Biochemist: The target is a response regulatory domain-containing protein from Acetobacteraceae, with this sequence: MTAGLQRPRSPQPEAVPGVVRPALQAAPSSPPPATPGKPAGEAGEEGWPEGSTVLVVEDDLLIRMNLAQMIEILGFSPAEAGRAEEALDWLRSNPAPALMLTDLSLPGMDGMALAVEARNIHPRLPVLLVTGHNEASVKVPPELRPGLGFLGKPFAMRQLEEAVRALWRQRVAQ

The starting design is an 80-residue minibinder: QRRRRRLRIKLIVILIIQLYLLFREKEGDISGLDPEELFDYLREHYGFEFDEDETEEEREEIVREAKEEFFRIIRILRRQ

Computed backbone of the complex, before any changes:
């Protein structure tokens, strides 16, 4: 029994080939319910740290490459590590990155332990934890919570962007 | 412009890799599948987004470049 790639009667990806429905049937006079697919964030907003390094920590090569490409599209420069020890070596050898993005489930030292150790090196480092677990079941040391975000797998480009921007907003509110 | 075209290619590759990962999760070891057949299967069943002003010729070229990048990535993965 092959688990179908199609879900039964699920909406298909919005990637219908290029012929975008120019006239949505929905009530077009109200704000379009679809996120406008667009506002590439309000471009030029102050303090968004484009060009800065984001450290991506993920043991699966394909997932790590995919994350790095997403980070590049956001305008950051990705640095990559396949293990927590490698990430810590990088953090000790470099200025603080704008963000560390790490999978929670790493072999050996997991992503939460990595976040603790990374904050011993760079105390204000923002951390985004990627998890397939229910976020409510993840125990977070209270001292780690400022500047800590979660991103549930699977996620799209917009969810990553929102999570990064949320961490940035927390930072500038300080 | 060339930056916009490169961005479209990257977005298609990101999508195809995410679909590949979902397919791998559901079907198990797929390392023996032909990458071209797999790309074409995923394209056919999920589709890609294009801008309204892109011609069909431009769309086919973008897809060709995305497929080549996907093959490069899969070759790297299979050497691991």
């Amino acid at each position: 029994m092959t688990a179908g790639l199609q879900r039964p009667r699920s909406p298909q990806p919005e990637a219908v080939p290029g012929v975008v429905r120019p006239a949505l049937q929905a009530a077009p006079s109200s704000p379009p319910p679809a996120t406008p697919g667009k506002p590439a964030g309000e471009a030029g907003e102050e303090g968004w740290p484009e060009g800065s390094t984001v450290l991506v920590v993920e043991d699966d090569l394909l997932i790590r490459m995919n994350l790095a490409q997403m980070i590049e599209i956001l305008g950051f420069s990705p640095a990559e590590a396949g293990r927590a020890e490698e990430a810590l070596d990088w953090l000790r050898s470099n200025p603080a990155p704008a963000l560390m993005l790490t999978d929670l489930s790493l072999p050996g030292m997991d992503g939460m332990a990595l976040a603790v150790e990374a904050r011993n090196i760079h105390p204000r480092l923002p951390v985004l934890l990627v998890t397939g677990h229910n976020e409510a079941s993840v125990k977070v040391p209270p001292e780690l919570r400022p500047g800590l975000g979660f991103l549930g797998k699977p996620f799209a480009m917009r969810q990553l962007e929102e999570a990064v921007r949320a961490l940035w907003r927390q930072r500038v509110a300080q | 412009q060339r930056r916009r075209r490169r961005l479209r290619i990257k977005l298609i590759v990101i999508l195809i890799i995410q679909l590949y990962l979902l397919f791998r999760e559901k079907e198990g070891d797929i390392s023996g599948l032909d990458p071209e057949e797999l790309f074409d299967y995923l394209r056919e069943h999920y589709g890609f987004e294009f801008d309204e002003d892109e011609t069909e010729e431009e769309r086919e070229e973008i897809v060709r470049e995305a497929k080549e990048e996907f093959f490069r990535i899969i070759r790297i993965l299979r050497r691991q």

How does it sit?

Structural biologist: All structures and binding changes here are computed, and none is confirmed by measurement. The binder's first helix lies along the target's Leu62, Ile63, Asn66, Gln69, Met70 and Ile73. Binder Lys10 and Arg24 form salt bridges with target Glu72 and Asp60, and binder Gln18 hydrogen-bonds to the target's Phe155 backbone. The third helix and tail meet target Leu61, Leu62 and Met65.

Biochemist: Take the binder edits p.Ile16Leu, p.Phe23Met and p.Gly47Pro, where no original residue steadily touches the target. Is this mutant less sticky?

Structural biologist: Yes, it is predicted to be less sticky, and it has no reliable pose. Contacts don't explain that, though proline might strain the loop at position 47. The starting design remains the baseline.

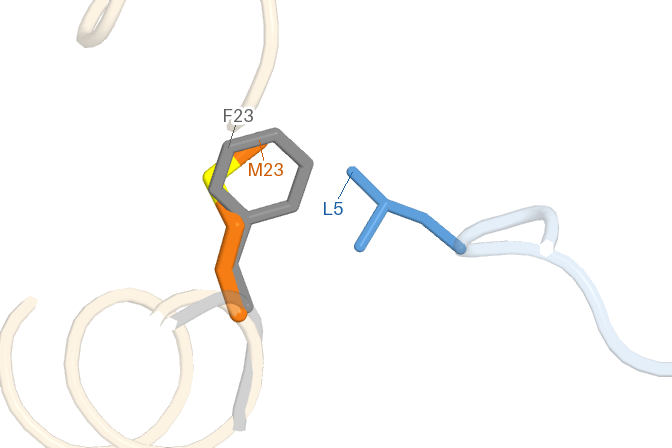
The p.Phe23Met edit overlaid on the earlier pose near target Leu5, with the old side chain gray, the new one orange and the target blue. Only one of the repeated predictions is pictured each time, with dashes for its possible hydrogen bonds; only those that persist from model to model count as bonds in the text.

Biochemist: Ile14, in the first helix, packs against target Gln69 and Met70 and has a backbone hydrogen bond to Asn66. How does p.Ile14Val fare?

Structural biologist: Far better in the predictions, and it becomes the baseline. Valine keeps the same partners, but the binder adopts a different pose. Being one carbon smaller, it may let the helix seat more comfortably.

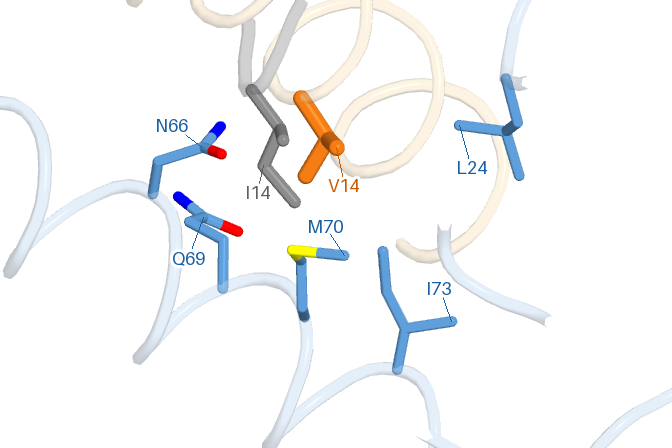
The p.Ile14Val edit with target Asn66, Gln69 and Met70.

Biochemist: Ile17, a turn along, rests on target Leu62 and Asn66. Is binding gained or reduced with p.Ile17Val?

Structural biologist: Neither, as modelled. Valine reaches both residues in a shifted pose, so the extra carbon seems dispensable. The baseline keeps isoleucine.

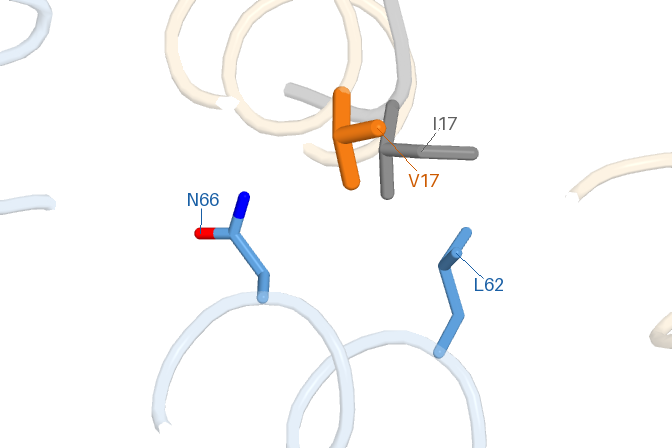
The p.Ile17Val edit with target Leu62 and Asn66.

Biochemist: Glu27, in the first helix, grazes target Gly4. True or false: p.Glu27Ser strengthens binding.

Structural biologist: False; predicted binding is essentially unchanged, and the edit is dropped. Serine makes no lasting contact, and the original one was probably too faint to matter.

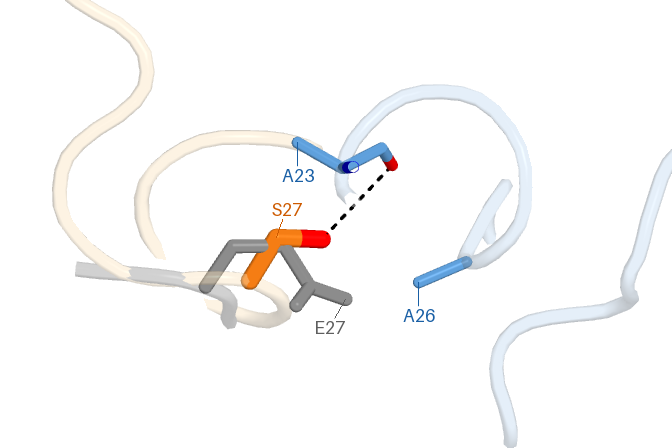
The p.Glu27Ser edit near target Ala23 and Ala26, with the old binder overlaid on the new pose.

Biochemist: Ile76, in the third helix, just brushes target Leu61. Is p.Ile76Leu worth it?

Structural biologist: Not for binding; no change is expected, so the baseline stands. Leucine loses that light touch, which apparently contributes little.

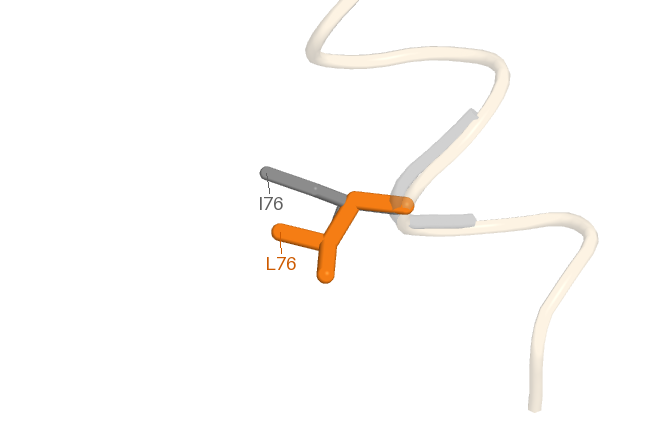
The p.Ile76Leu edit, with the old binder overlaid on the new pose and no target residue close enough to draw.

Biochemist: Arg3, early in the first helix, forms a salt bridge with target Glu50. Does p.Arg3His make the binder less sticky?

Structural biologist: No, it is predicted to be equally sticky, and Arg3 stays. The bridge disappears, while binder Ile76 picks up target Met65 as the pose shifts. Either the bridge is worth little or that packing compensates.

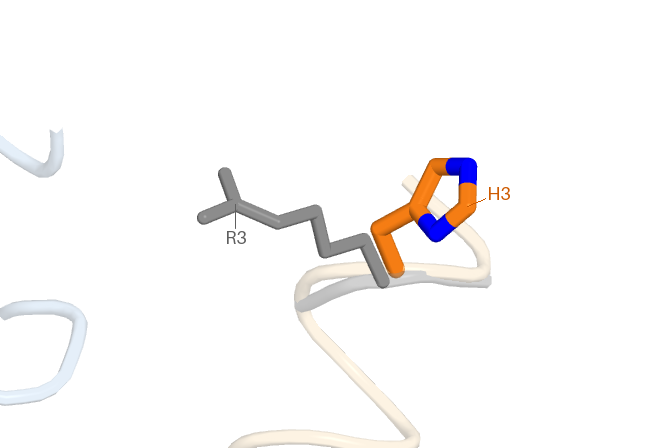
The p.Arg3His edit, with the old binder overlaid on the new pose and no target residue within drawing range.

Biochemist: How does a mutant with p.Leu21Pro, p.Glu25Arg and p.Ile76Met compare? Leu21 packs against target Leu62 and Ile63, Glu25 has no steady partner, and Ile76 skims Leu61.

Structural biologist: It is predicted to fare far worse, with no dependable pose, and is discarded. Proline lacks the amide hydrogen a helix needs, so I suspect it disrupts the main binding helix, although no edit is isolated.

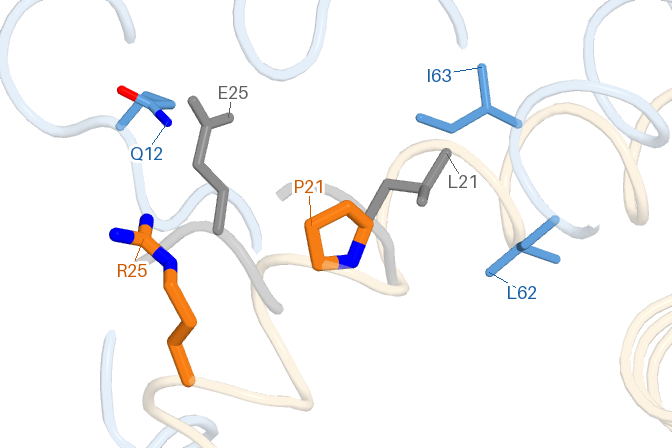
The p.Leu21Pro and p.Glu25Arg edits overlaid on the earlier pose, with target Gln12, Leu62 and Ile63.

Biochemist: Is binding gained or reduced with p.Gln18Leu, p.His45Asp and p.Ile73Trp? Gln18 bonds to the target's Phe155 backbone, His45 in the second helix has no stable contact, and binder Ile73 sits on target Met65.

Structural biologist: Sharply reduced in the prediction, with no trustworthy pose, so the baseline holds. Leucine's side chain cannot make that hydrogen bond, and tryptophan may crowd Met65. Either could contribute.

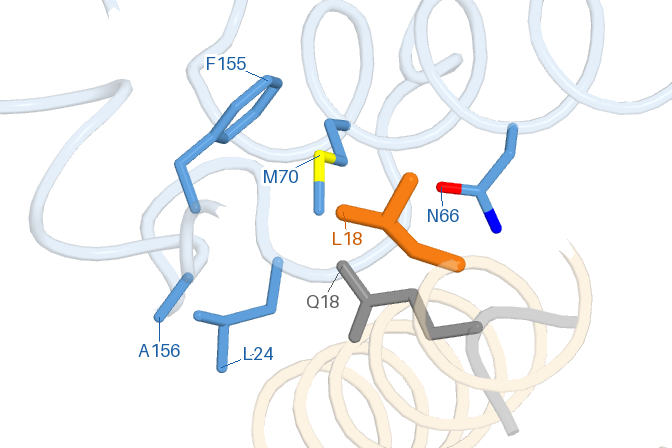
The p.Gln18Leu edit with target Asn66, Met70 and Phe155.

Biochemist: Glu37, in the second helix, has no regular partner on the target. True or false: p.Glu37Leu strengthens binding.

Structural biologist: False; computed binding is about the same, and Glu37 stays. Leucine finds no partner either, so its hydrophobic surface presumably goes unused.

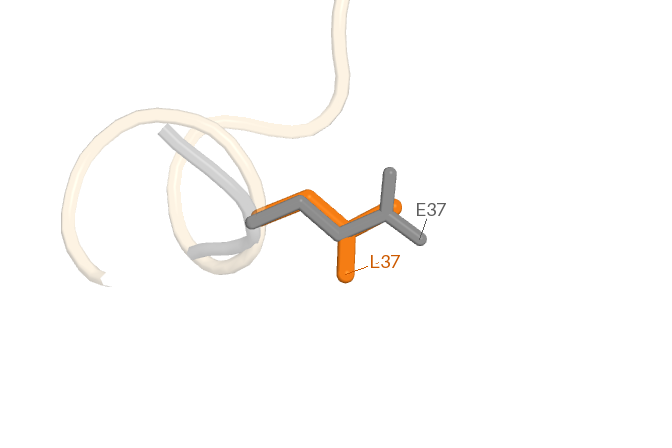
The p.Glu37Leu edit, with the old binder overlaid on the new pose and no target residue near enough to show.

Biochemist: Are p.Leu11Ile, p.Ile17Val and p.Leu22Pro worth it? Leu11 leans on target Ile73, Ile17 on Leu62 and Asn66, and Leu22 has no steady contact.

Structural biologist: Probably not; binding is predicted to fall, so they are dropped. Positions 11 and 17 keep their partners, Pro22 has none, and binder Gln18 gains target Met70. Since p.Ile17Val alone is neutral, I suspect proline distorts the helix, but cannot exclude Ile11.

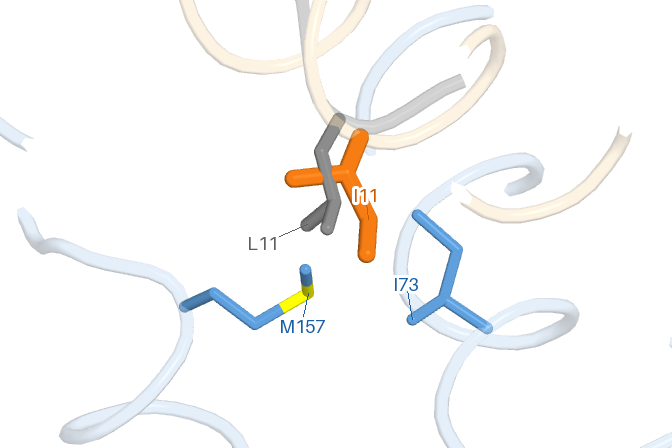
The p.Leu11Ile edit with target Ile73 and Met157, the old binder overlaid on the new pose.

Biochemist: Do p.Leu15Met, p.Leu22Glu and p.Glu69Ala make it less sticky? Leu15 grazes target Leu24, Leu22 lacks a firm partner, and binder Glu69, in the third helix, brushes target Gln69.

Structural biologist: No, about equally sticky as modelled, and none is kept. In a different pose, binder Met15 meets target Pro32, while Glu22 packs against Ala27 and bonds to the Ser29 backbone. Ala69 makes no steady contact. The new partners lie in the target's proline-rich N-terminal stretch, which may be too mobile to offer much grip.

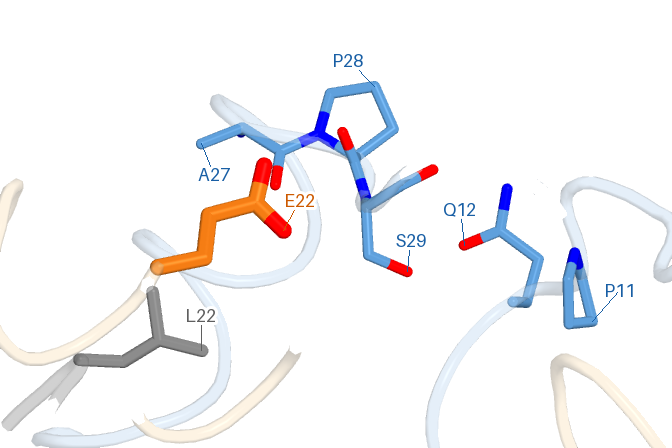
The p.Leu22Glu edit with target Ala27, Pro28 and Ser29.

Biochemist: Lys26, in the first helix, has no persistent target contact. How does p.Lys26Arg fare?

Structural biologist: About equally in the predictions, leaving the baseline alone. Arginine keeps the charge and only skims target Ala23 and Ala26, probably too lightly to help.

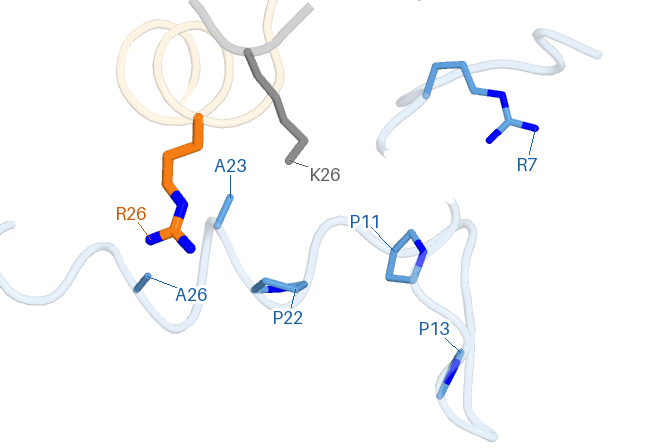
The p.Lys26Arg edit with target Pro22, Ala23 and Ala26.

Biochemist: In the baseline, Phe23 rests against target Leu5. Is binding gained or reduced with p.Phe23Tyr?

Structural biologist: Neither is predicted, and Phe23 stays. Tyrosine loses the contact as the pose shifts, again suggesting that the target's N-terminal stretch adds little.

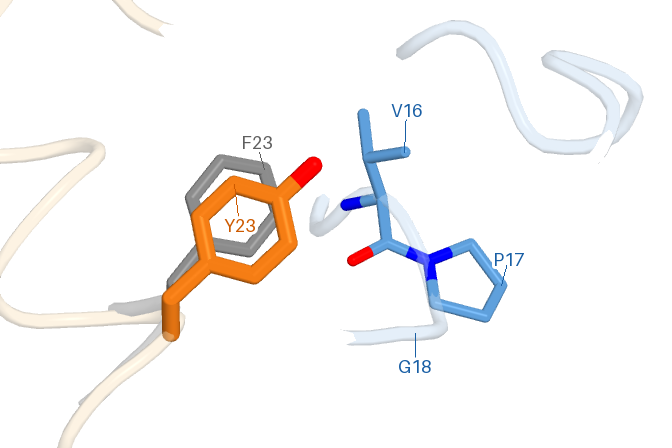
The p.Phe23Tyr edit near target Val16, Pro17 and Gly18, with the old binder overlaid on the new pose.

Biochemist: Back to Lys26, which lacks a steady partner. True or false: p.Lys26Ala strengthens binding.

Structural biologist: False; modelled binding hardly moves, and the edit isn't kept. Alanine has no partner either, so neither length nor positive charge seems necessary here.

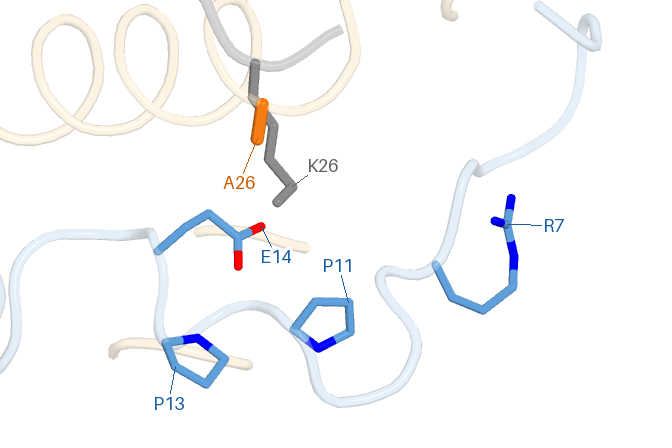
The p.Lys26Ala edit near target Arg7, Pro11, Pro13 and Glu14.

Biochemist: Are p.Val14Ile, p.Lys26Glu and p.Tyr41Phe worth it? Val14 meets target Asn66, Gln69 and Met70, Lys26 nothing steadily, and Tyr41, in the second helix, Met1 and Leu5.

Structural biologist: Probably not; a large drop in binding is predicted, so the baseline stands. Ile14 keeps the same partners in a different pose, while Glu26 meets target Ala23 and Phe41 meets Val16. Undoing the valine edit is the likeliest cause, given its effect alone, though the others may contribute.

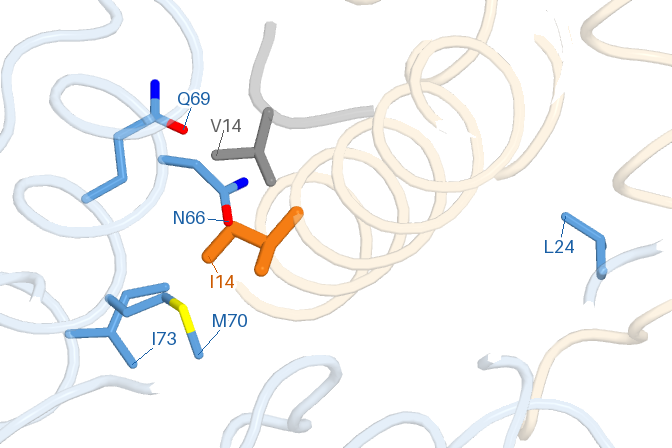
The p.Val14Ile edit with target Asn66, Gln69 and Met70.

Biochemist: With p.Arg3Ala, p.Leu7Phe and p.Tyr41Arg, is it less sticky? Arg3 pairs with target Glu50, Leu7 packs against Ile73, and Tyr41 against Met1 and Leu5.

Structural biologist: Yes, far less by prediction, and the mutant is dropped. Ala3 and Arg41 lose their contacts. Phe7 keeps target Ile73 and adds Ser30, Pro31 and Pro32, while binder Gln18 gains Met70. Losing the bridge is tolerated with p.Arg3His, so the bulkier Phe7 or the loss of Tyr41 looks more suspect.

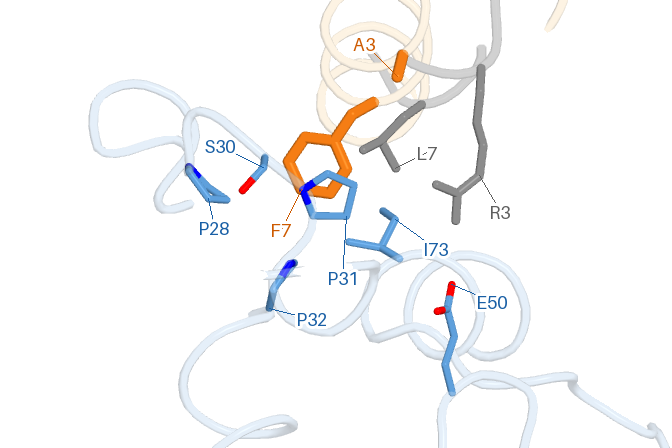
The p.Leu7Phe and p.Arg3Ala edits with target Ser30, Pro31, Pro32, Glu50 and Ile73.

Biochemist: How do p.Gln18Pro, p.Glu49Val and p.Ile73Val fare together? Gln18 bonds to the target's Phe155 backbone, loop residue Glu49 has no steady partner, and binder Ile73 contacts target Met65.

Structural biologist: Far worse in the predictions, with no credible pose, so none is carried forward. Proline would remove the hydrogen bond and could kink the helix. Both mutants that replace Gln18 also change binder Ile73, so I cannot separate their roles.

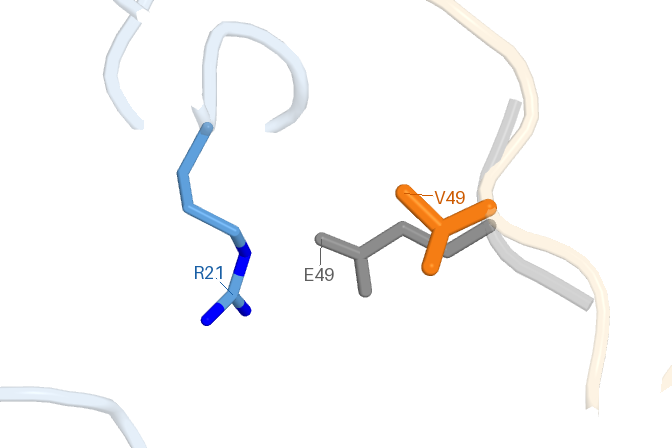
The p.Glu49Val edit overlaid on the earlier pose near target Arg21.

Biochemist: Is binding gained or reduced with p.Leu21Ile, p.His45Gln and p.Leu77Ala? Leu21 lies on target Leu62 and Ile63, His45 has no lasting contact, and Leu77, in the third helix, covers Leu61 and Leu62.

Structural biologist: Gained, as predicted, and this becomes the baseline. Ile21 keeps both partners, Ala77 keeps only Leu62, and Gln45 has none. In the shifted pose, binder Ile74 gains target Leu62, Ile76 gains Met65 and Glu37 gains Leu5, while Lys10 loses its bridge to Glu72. Alanine may let the third helix settle closer, but no edit can be credited individually.

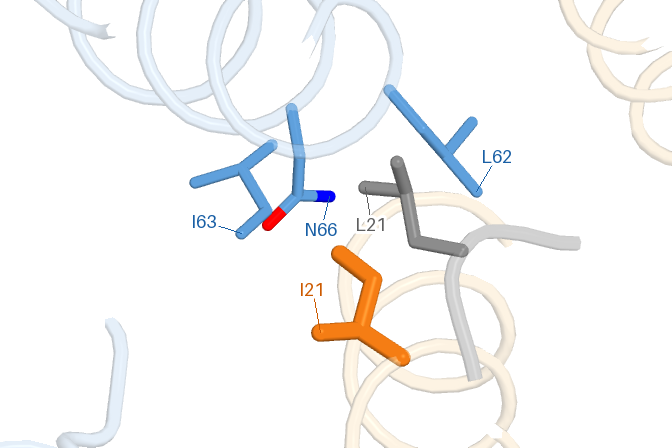
The p.Leu21Ile edit with target Leu62, Ile63 and Asn66.

Biochemist: Which design is best overall?

Structural biologist: That one, carrying p.Ile14Val, p.Leu21Ile, p.His45Gln and p.Leu77Ala. It is predicted to bind far better than the start, with a confidently modelled interface. Its sequence is: QRRRRRLRIKLIVVLIIQLYILFREKEGDISGLDPEELFDYLREQYGFEFDEDETEEEREEIVREAKEEFFRIIRIARRQ

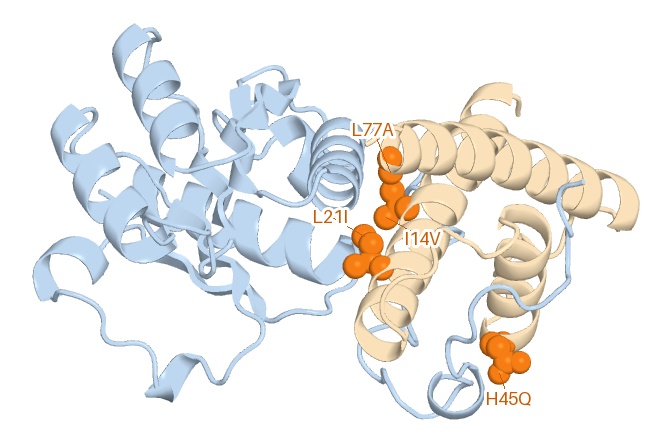
The whole final complex, with the target pale blue, the binder pale orange and side chains that differ from the start as orange spheres.

Biochemist: So what does this target want from a binder?

Structural biologist: The predictions favor an unbroken helix laying aliphatic side chains along the target's helical face. Binder position 14, against target Gln69 and Met70, prefers valine to isoleucine. Position 17 accepts either against Leu62 and Asn66, Ile21 covers Leu62 and Ile63, and Leu11 meets Ile73. Binder Ile73, Ile74, Ile76 and the small Ala77 add packing around target Leu62 and Met65.

The best model also keeps binder Gln18 bonded to the Phe155 backbone and Arg24 paired with Asp60, though neither is tested alone. The bridges to target Glu50 and Glu72 look expendable, and extra contacts with its N-terminal stretch bring no clear predicted benefit. From mutants with several edits, the predictions argue more tentatively against proline in the first helix, a bulky ring at position 7, and replacing binder Gln18 and Ile73 together.